# Editing a nanobody against an archaeal MoaD family protein

The target is a MoaD family protein from Archaea, a relative of the small sulfur carriers used in molybdenum cofactor synthesis. The site spans two helical stretches and a nearby loop, mixing charged side chains with hydrophobic ones.

Target sequence: MVRVKLFANFREIAGTRELEIDAESVEELLKKLEESYPEFSRLYEYAIVMVNGRSVDDFSVRLEKNDVVALLPPVSGG

Starting nanobody: QVQLVESGGGLVQAGGSLRLSCAASGSTFFFFYQGWYRQAPGKQRELVAAIRGFGPADYADSVKGRFTLSRDNAKNTVYLQMNSLKPEDTAVYYCNVRRGNSYWGQGTQVTVSS

Structure prediction before any mutation:
């Protein structure tokens, strides 16, 4: 399981700050989250995605058990 | 830097088909908005089809049932399959992708003869 930390608009939509999800890549994780929370689709365009404290732009990056993925709000980057 | 390479335009008879491609390169970016716009001479640029997030695709009413937007994430490529083409579909077609910034292709001409 991968730990997901949800901030700001992501947290508000999901109604939680954290959840666990089974995913082998960032892309798969984001897809599964959108299936559960369709409104996430409009936030992804500007979102900052961090894996274990590091920002990533390559969403094919593989995830391992107990990795921490954070979704940060679009407002922080402009 | 993100670079977009558009292809697949050309001259086709009414009722024919074309498949437009837009390949993004220069990065491992995943785009959460990928779409096609078109602009006919003397008209405003209009949305044809787009995918936001992981789908489904949205289509302009004028192309529903005739055009299909799809993508190949492994190739970082989005496609527009255009079937049952009409002279009214004649335009320059522009690829647009977004991830924070908005990126546009140079455009590809589609000409549908009657």
């Amino acid at each position: 399981m991968v730990r997901v930390k949800l901030f700001a608009n992501f947290r508000e939509i999901a109604g939680t700050r954290e959840l666990e999800i089974d995913a082998e890549s960032v892309e798969e994780l984001l897809k599964k989250l959108e299936e559960s929370y369709p409104e996430f689709s409009r936030l992804y365009e500007y979102a900052i995605v961090m894996v274990n404290g590091r920002s990533v732009d390559d969403f094919s990056v593989r995830l391992e058990k107990n990795d921490v993925v954070a979704l940060l709000p679009p407002v922080s980057g402009g | 830097q993100v670079q977009l390479v558009e292809s697949g335009g050309g001259l086709v008879q009414a009722g024919g088909s074309l498949r437009l491609s837009c390949a993004a390169s220069g990065s491992t970016f995943f785009f959460f908005y990928q779409g096609w716009y078109r602009q006919a001479p003397g008209k405003q640029r209009e949305l044809v089809a787009a995918i936001r997030g992981f789908g489904p695709a949205d289509y302009a009413d004028s192309v529903k049932g005739r055009f299909t937007l799809s993508r190949d994430n492994a190739k970082n490529t989005v496609y527009l399959q255009m079937n049952s083409l009409k002279p009214e579909d004649t335009a320059v077609y522009y690829c647009n992708v977004r991830r924070g910034n908005s990126y546009w292709g140079q455009g590809t001409q589609v000409t549908v003869s009657s």

Residues are numbered sequentially along each chain, with no antibody numbering scheme. All structures and binding outcomes here are computed predictions, not laboratory measurements. Each variant is built on the current lead, the best design so far, and compared with it. Edits are always to the binder.

## 1. R52H

How should the R52H variant rank against the starting design? About level in predicted binding.

In CDR2, R52 rests against the target's S41 and R42 and forms a salt bridge with its E45. Histidine keeps the packing and trades the bridge for a hydrogen bond to R42, while the binder's Y33 picks up contact with E45. The bridge seems replaceable, and the starting design stays the current lead.

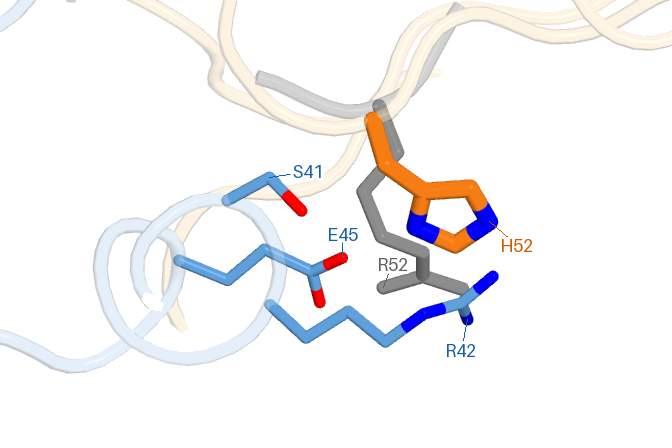
R52H beside the target's S41, R42 and E45, with the old side chain gray, the new one orange and target residues blue. Each close-up shows one of several predicted models, with close polar atoms joined by dashes; the text follows the consensus of the predictions, so the two can differ.

## 2. G53D

True or false: G53D would favor binding. False; predicted binding drops.

This CDR2 glycine only grazes the target's E34 and S41, yet with aspartate the complex cannot be placed reliably. The new side chain may crowd a tight turn or bring unwelcome negative charge near E34. The edit is dropped.

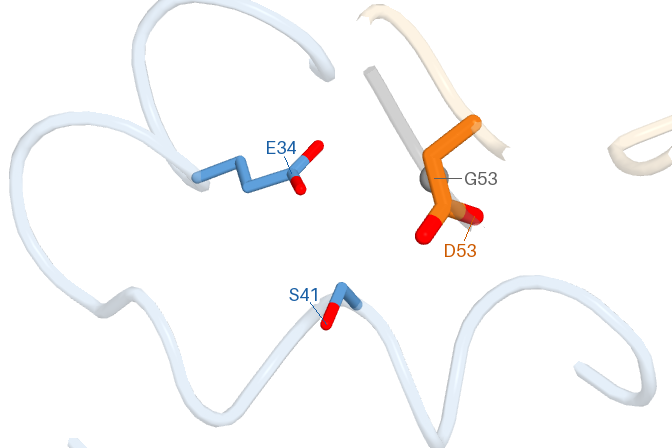
G53D with the target's E34 and S41.

## 3. F32M

What happens to binding in the F32M variant? It is predicted to go up.

F32, in CDR1, lies against the target's L30, Y44, E45 and F59. Methionine gives up L30 but keeps the others, and the binder's Y33 gains contact with E45. The contacts alone don't explain the improvement, though a flexible hydrophobic chain may fit more comfortably than a rigid ring. F32M joins the current lead.

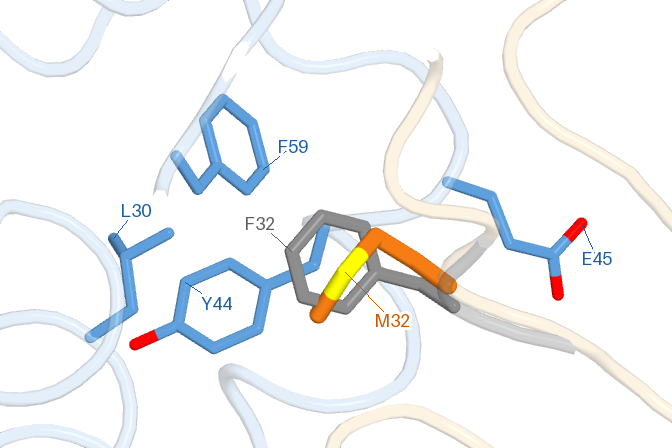
F32M among the target's L30, Y44, E45 and F59.

## 4. G100R

Imagine the current lead with only G100R changed. How would its affinity compare? It is expected to be higher.

G100, in CDR3, makes a backbone-to-backbone hydrogen bond with the target's E45. Arginine preserves it and adds a salt bridge to the target's D57. The binder's G55 and R99 also gain hydrogen bonds, to the target's E34 and Y44 respectively. A side chain here plausibly engages surface that glycine leaves unused, and the edit is kept.

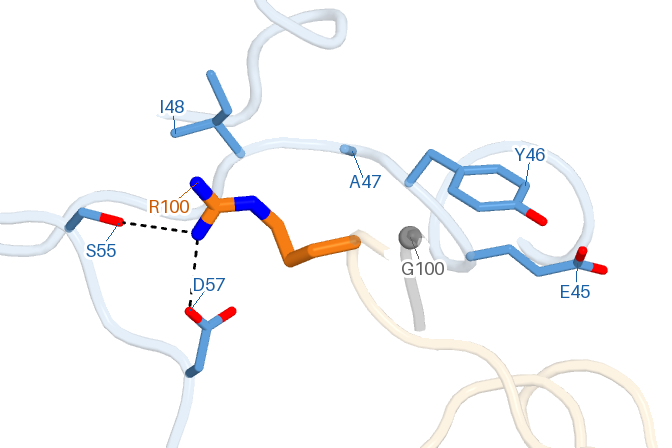
G100R near the target's E45, Y46, A47 and D57.

## 5. R52W

Where does R52W rank against the current lead? Its predicted binding is about even.

Tryptophan still leans on the target's S41 and R42 but cannot make arginine's salt bridge to E45. The binder's R98 and R100 gain packing against the target's E45 and Y46, while the recently gained G55 and R99 hydrogen bonds vanish. Again the charge at this CDR2 position looks optional. The current lead stands.

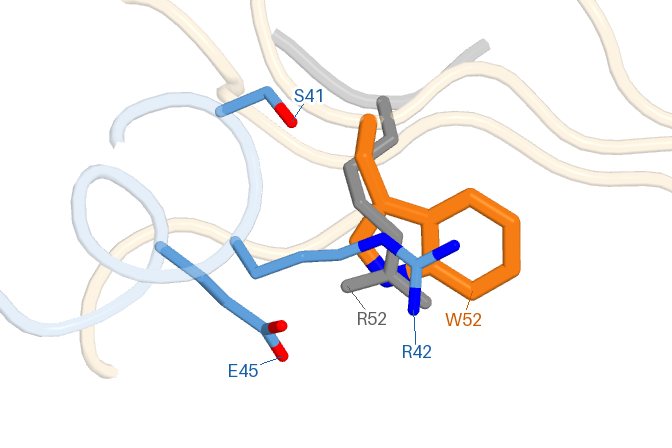
R52W with the target's S41, R42 and E45.

## 6. F54A

True or false: F54A would help the nanobody bind. False; predicted binding falls sharply.

F54 reaches from CDR2 to the target's L30 and Y44 and the side chains of E27, K31 and E34, while its backbone hydrogen-bonds to E34. With alanine, no dependable binding arrangement emerges. A methyl group probably leaves this broad patch uncovered, and F54 stays.

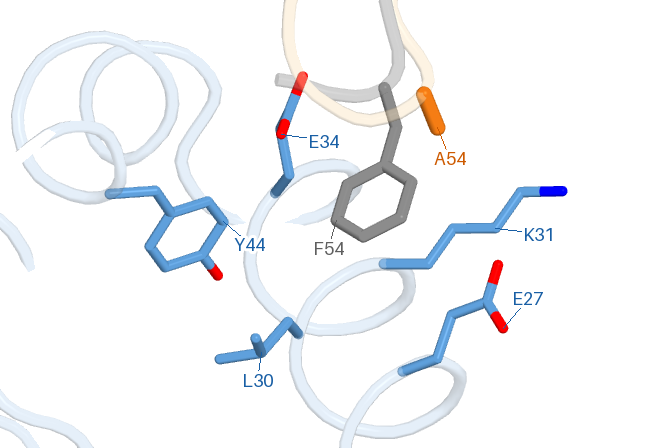
F54A overlaid on the earlier design's pose, with the target's E27, L30, K31, E34 and Y44.

## 7. N101I

What does N101I do to binding? The prediction stays put.

Asparagine and isoleucine both merely brush the target's Y46, so this CDR3 position seems too peripheral for added hydrophobicity to pay. The binder's G55 and R99 again lose their hydrogen bonds to the target's E34 and Y44, at no evident cost. The edit is not kept.

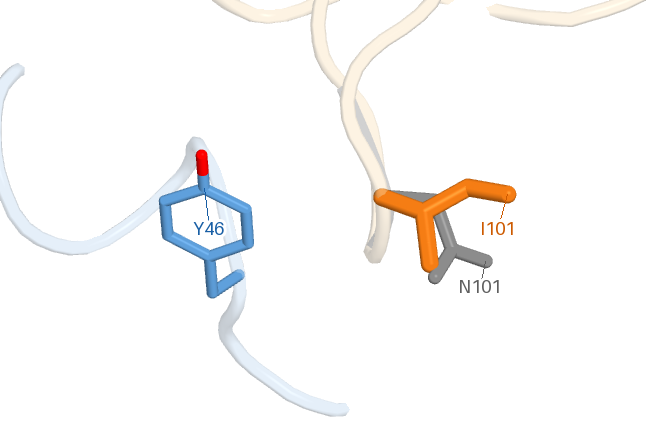
N101I next to the target's Y46.

## 8. F54V

Suppose the only change is F54V. How would affinity compare? It is predicted to be far lower.

Valine is hydrophobic, but short and branched, and the variant finds no trustworthy position on the target. It likely cannot span the patch around the target's L30 and Y44 as the CDR2 ring does. The current lead is unchanged.

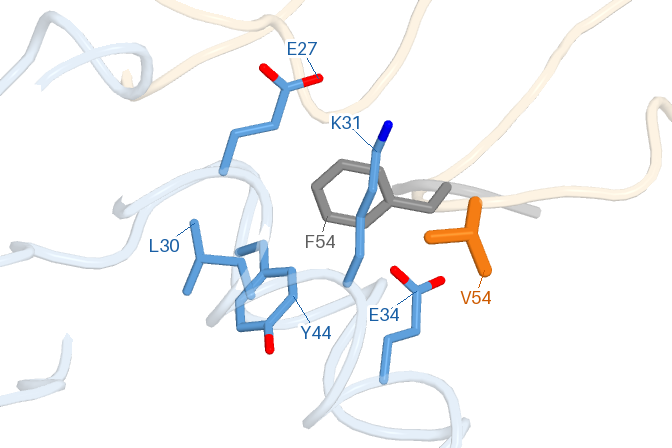
F54V with the target's E27, L30, K31, E34 and Y44.

## 9. T28G and F54R

How should a variant with T28G and F54R rank? Far below the current lead in predicted binding.

T28, in CDR1, only skims the target's D57 and D58, whereas the binder's F54 is closely engaged. The variant's placement is uncertain, leaving no new contacts to read. Earlier results make losing the ring the likelier cause, but a contribution from T28G cannot be excluded. Neither edit is kept.

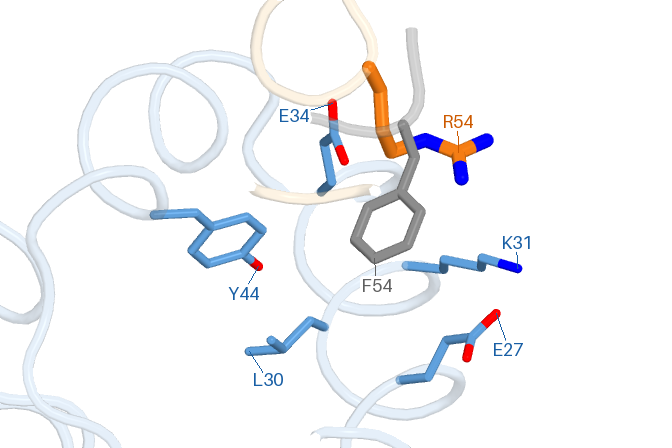
F54R with the target's E27, L30, K31, E34 and Y44.

## 10. R98V and R99A

True or false: R98V with R99A would favor binding. False; the modelled loss is large.

Both arginines sit in CDR3. R98 forms a salt bridge with the target's E45. R99 forms one with the target's D57, hydrogen-bonds to the backbone of Y44 and A47, and lies against F59. Valine and alanine cannot supply those polar interactions, and no reliable complex emerges. The blame cannot be divided, and both arginines stay.

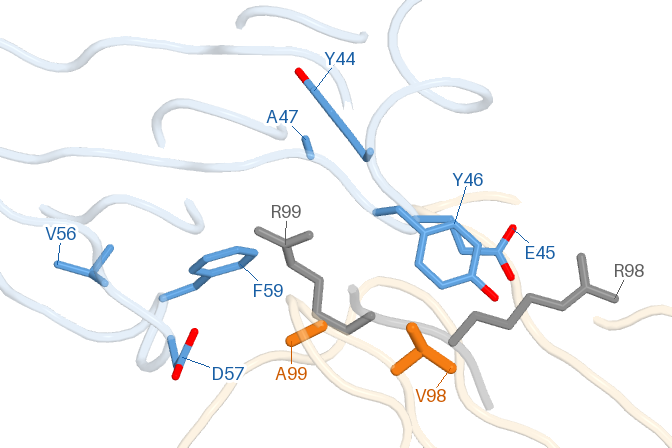
R98V and R99A with target residues including Y44, E45, A47, D57 and F59.

## 11. R99P and S102D

What happens with R99P and S102D together? Predicted binding goes down steeply.

Proline removes the side chain that reaches the target's D57 and may also distort CDR3. Further along that loop, S102 makes only glancing contact with the target's Y46, and aspartate adds negative charge near an already acidic site. With no convincing pose, either edit could contribute, and both are discarded.

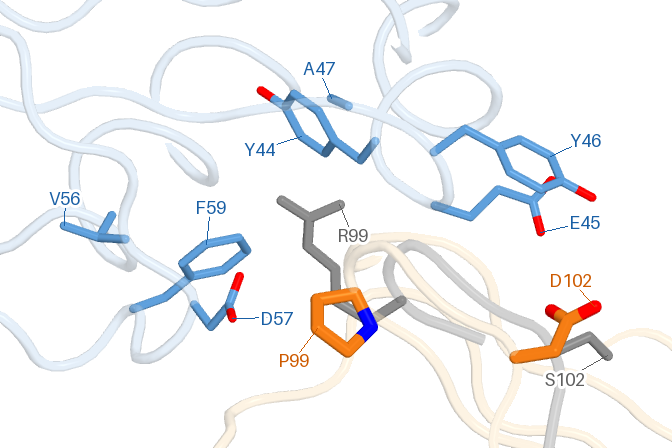
R99P and S102D with target residues including Y44, Y46, A47, D57 and F59.

## 12. F54K

Picture the current lead carrying F54K. How would its affinity compare? It is expected to be much lower.

Lysine could in principle pair with the target's E27 or E34, yet the model cannot settle on a binding mode. Like the other replacements at this CDR2 position, it lacks a broad, flat face to set against the target's L30 and Y44. F54 remains.

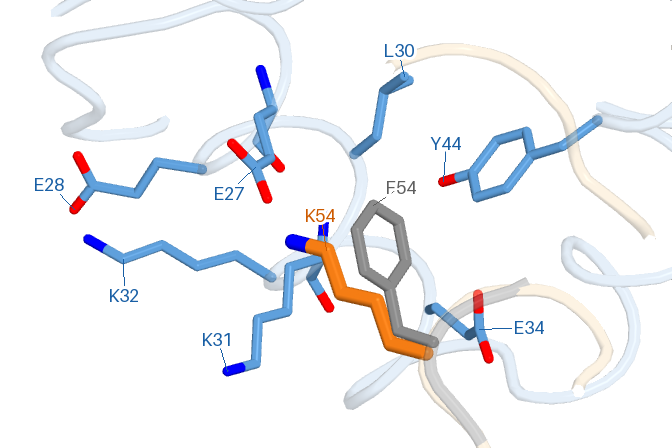
F54K overlaid on the earlier design's pose, with target residues including E27, L30, K31, E34 and Y44.

## 13. M32F and R100L

Where does a variant with M32F and R100L rank? Below the current lead in predicted binding.

In CDR1, phenylalanine regains contact with the target's L30. In CDR3, leucine keeps the backbone bond to the target's E45 and meets Y46, but loses the bridge to D57. The binder's R99 also loses its D57 bridge and its F30 leaves the target's S60, while R98 gains packing against E45. Undoing the helpful F32M plausibly costs something, but the edits are not separated here. Both are dropped.

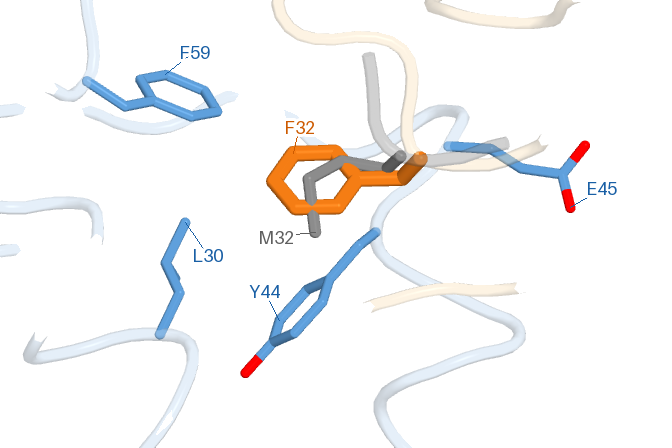
M32F among the target's L30, Y44, E45 and F59.

## 14. R52Y and G55S

True or false: R52Y with G55S would favor binding. True, according to the prediction.

Both edits are in CDR2. Tyrosine stays against the target's S41 and R42, without the E45 bridge. Serine keeps glycine's backbone hydrogen bond to the target's E34 and adds another through its hydroxyl. The binder's R98 and R100 gain packing on the target's E45 and Y46, and R99 loses its bond to Y44.

Earlier swaps at position 52 were neutral, making serine an appealing explanation, but neither edit is tested alone. Both enter the current lead.

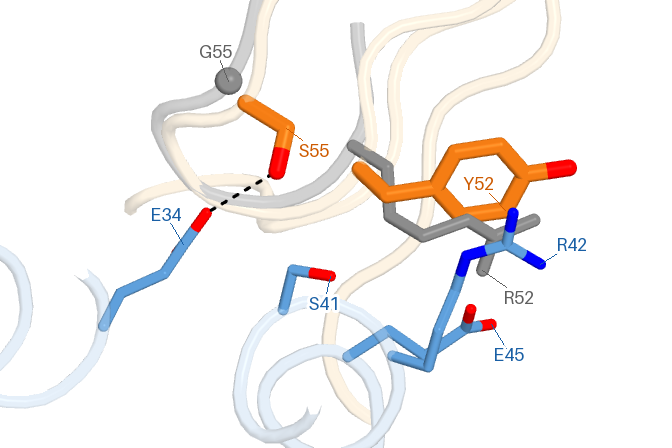
R52Y and G55S with the target's E34, S41, R42 and E45.

## 15. D58E and R100L

What do D58E and R100L do to binding? It is predicted to rise.

At binder position 58, in CDR2, the longer glutamate retains aspartate's salt bridge to the target's R42. In CDR3, L100 surrenders arginine's bridge to the target's D57, keeps the E45 backbone bond and extends its packing from Y46 to A47.

Leucine also appeared in variant 13, with a different partner edit and background, so its own effect remains unclear. Still, position 100 apparently need not be charged. Both edits are carried forward.

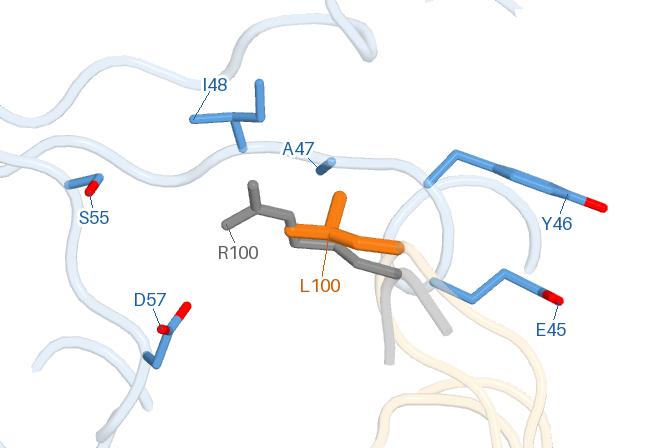
R100L near the target's E45, Y46, A47 and D57.

## 16. R99L

Imagine changing only R99L. How would affinity compare? It is computed to be far lower.

R99 lies along the target's E45 and F59, hydrogen-bonds to the A47 backbone and pairs with D57. Leucine offers hydrophobic bulk but neither polar interaction, and the complex loses any well-defined placement. This single edit suggests CDR3 depends on that arginine, so it stays.

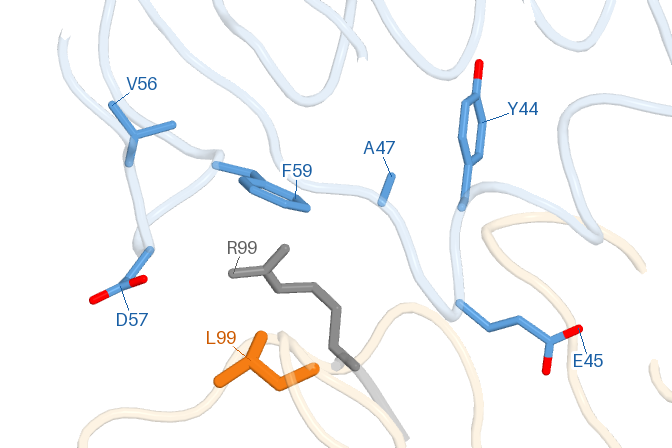
R99L with target residues including E45, A47, D57 and F59.

## What this target wants from a binder

The best design is variant 15, which carries F32M, R52Y, G55S, D58E and R100L. Its predicted binding is far better than the starting design's, and its interface is modelled with confidence.

Final sequence: QVQLVESGGGLVQAGGSLRLSCAASGSTFFFMYQGWYRQAPGKQRELVAAIYGFSPAEYADSVKGRFTLSRDNAKNTVYLQMNSLKPEDTAVYYCNVRRLNSYWGQGTQVTVSS

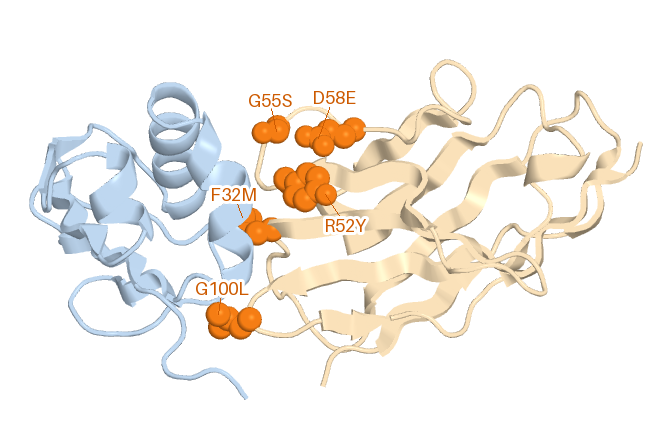
The final complex, with the target pale blue, the binder pale orange and side chains that differ from the start as orange spheres.

The predictions favor two anchors on the binder. F54 sets an aromatic ring against the target's L30 and Y44, and R99 combines packing, a hydrogen bond to the target's backbone and a salt bridge to its D57. R98 adds a bridge to the target's E45, though it is never tested alone.

Around these, the predictions prefer methionine to phenylalanine at binder position 32, and a substantial side chain at 100 with the backbone bond to the target's E45 intact. Position 52 accepts arginine or a ring against the target's S41 and R42. A hydroxyl at 55 for the target's E34 and an acid at 58 for its R42 both suit the best design, although their individual value is unresolved.

The edits to avoid, by these predictions, are small or positively charged replacements for F54, loss of R99, and aspartate in place of G53.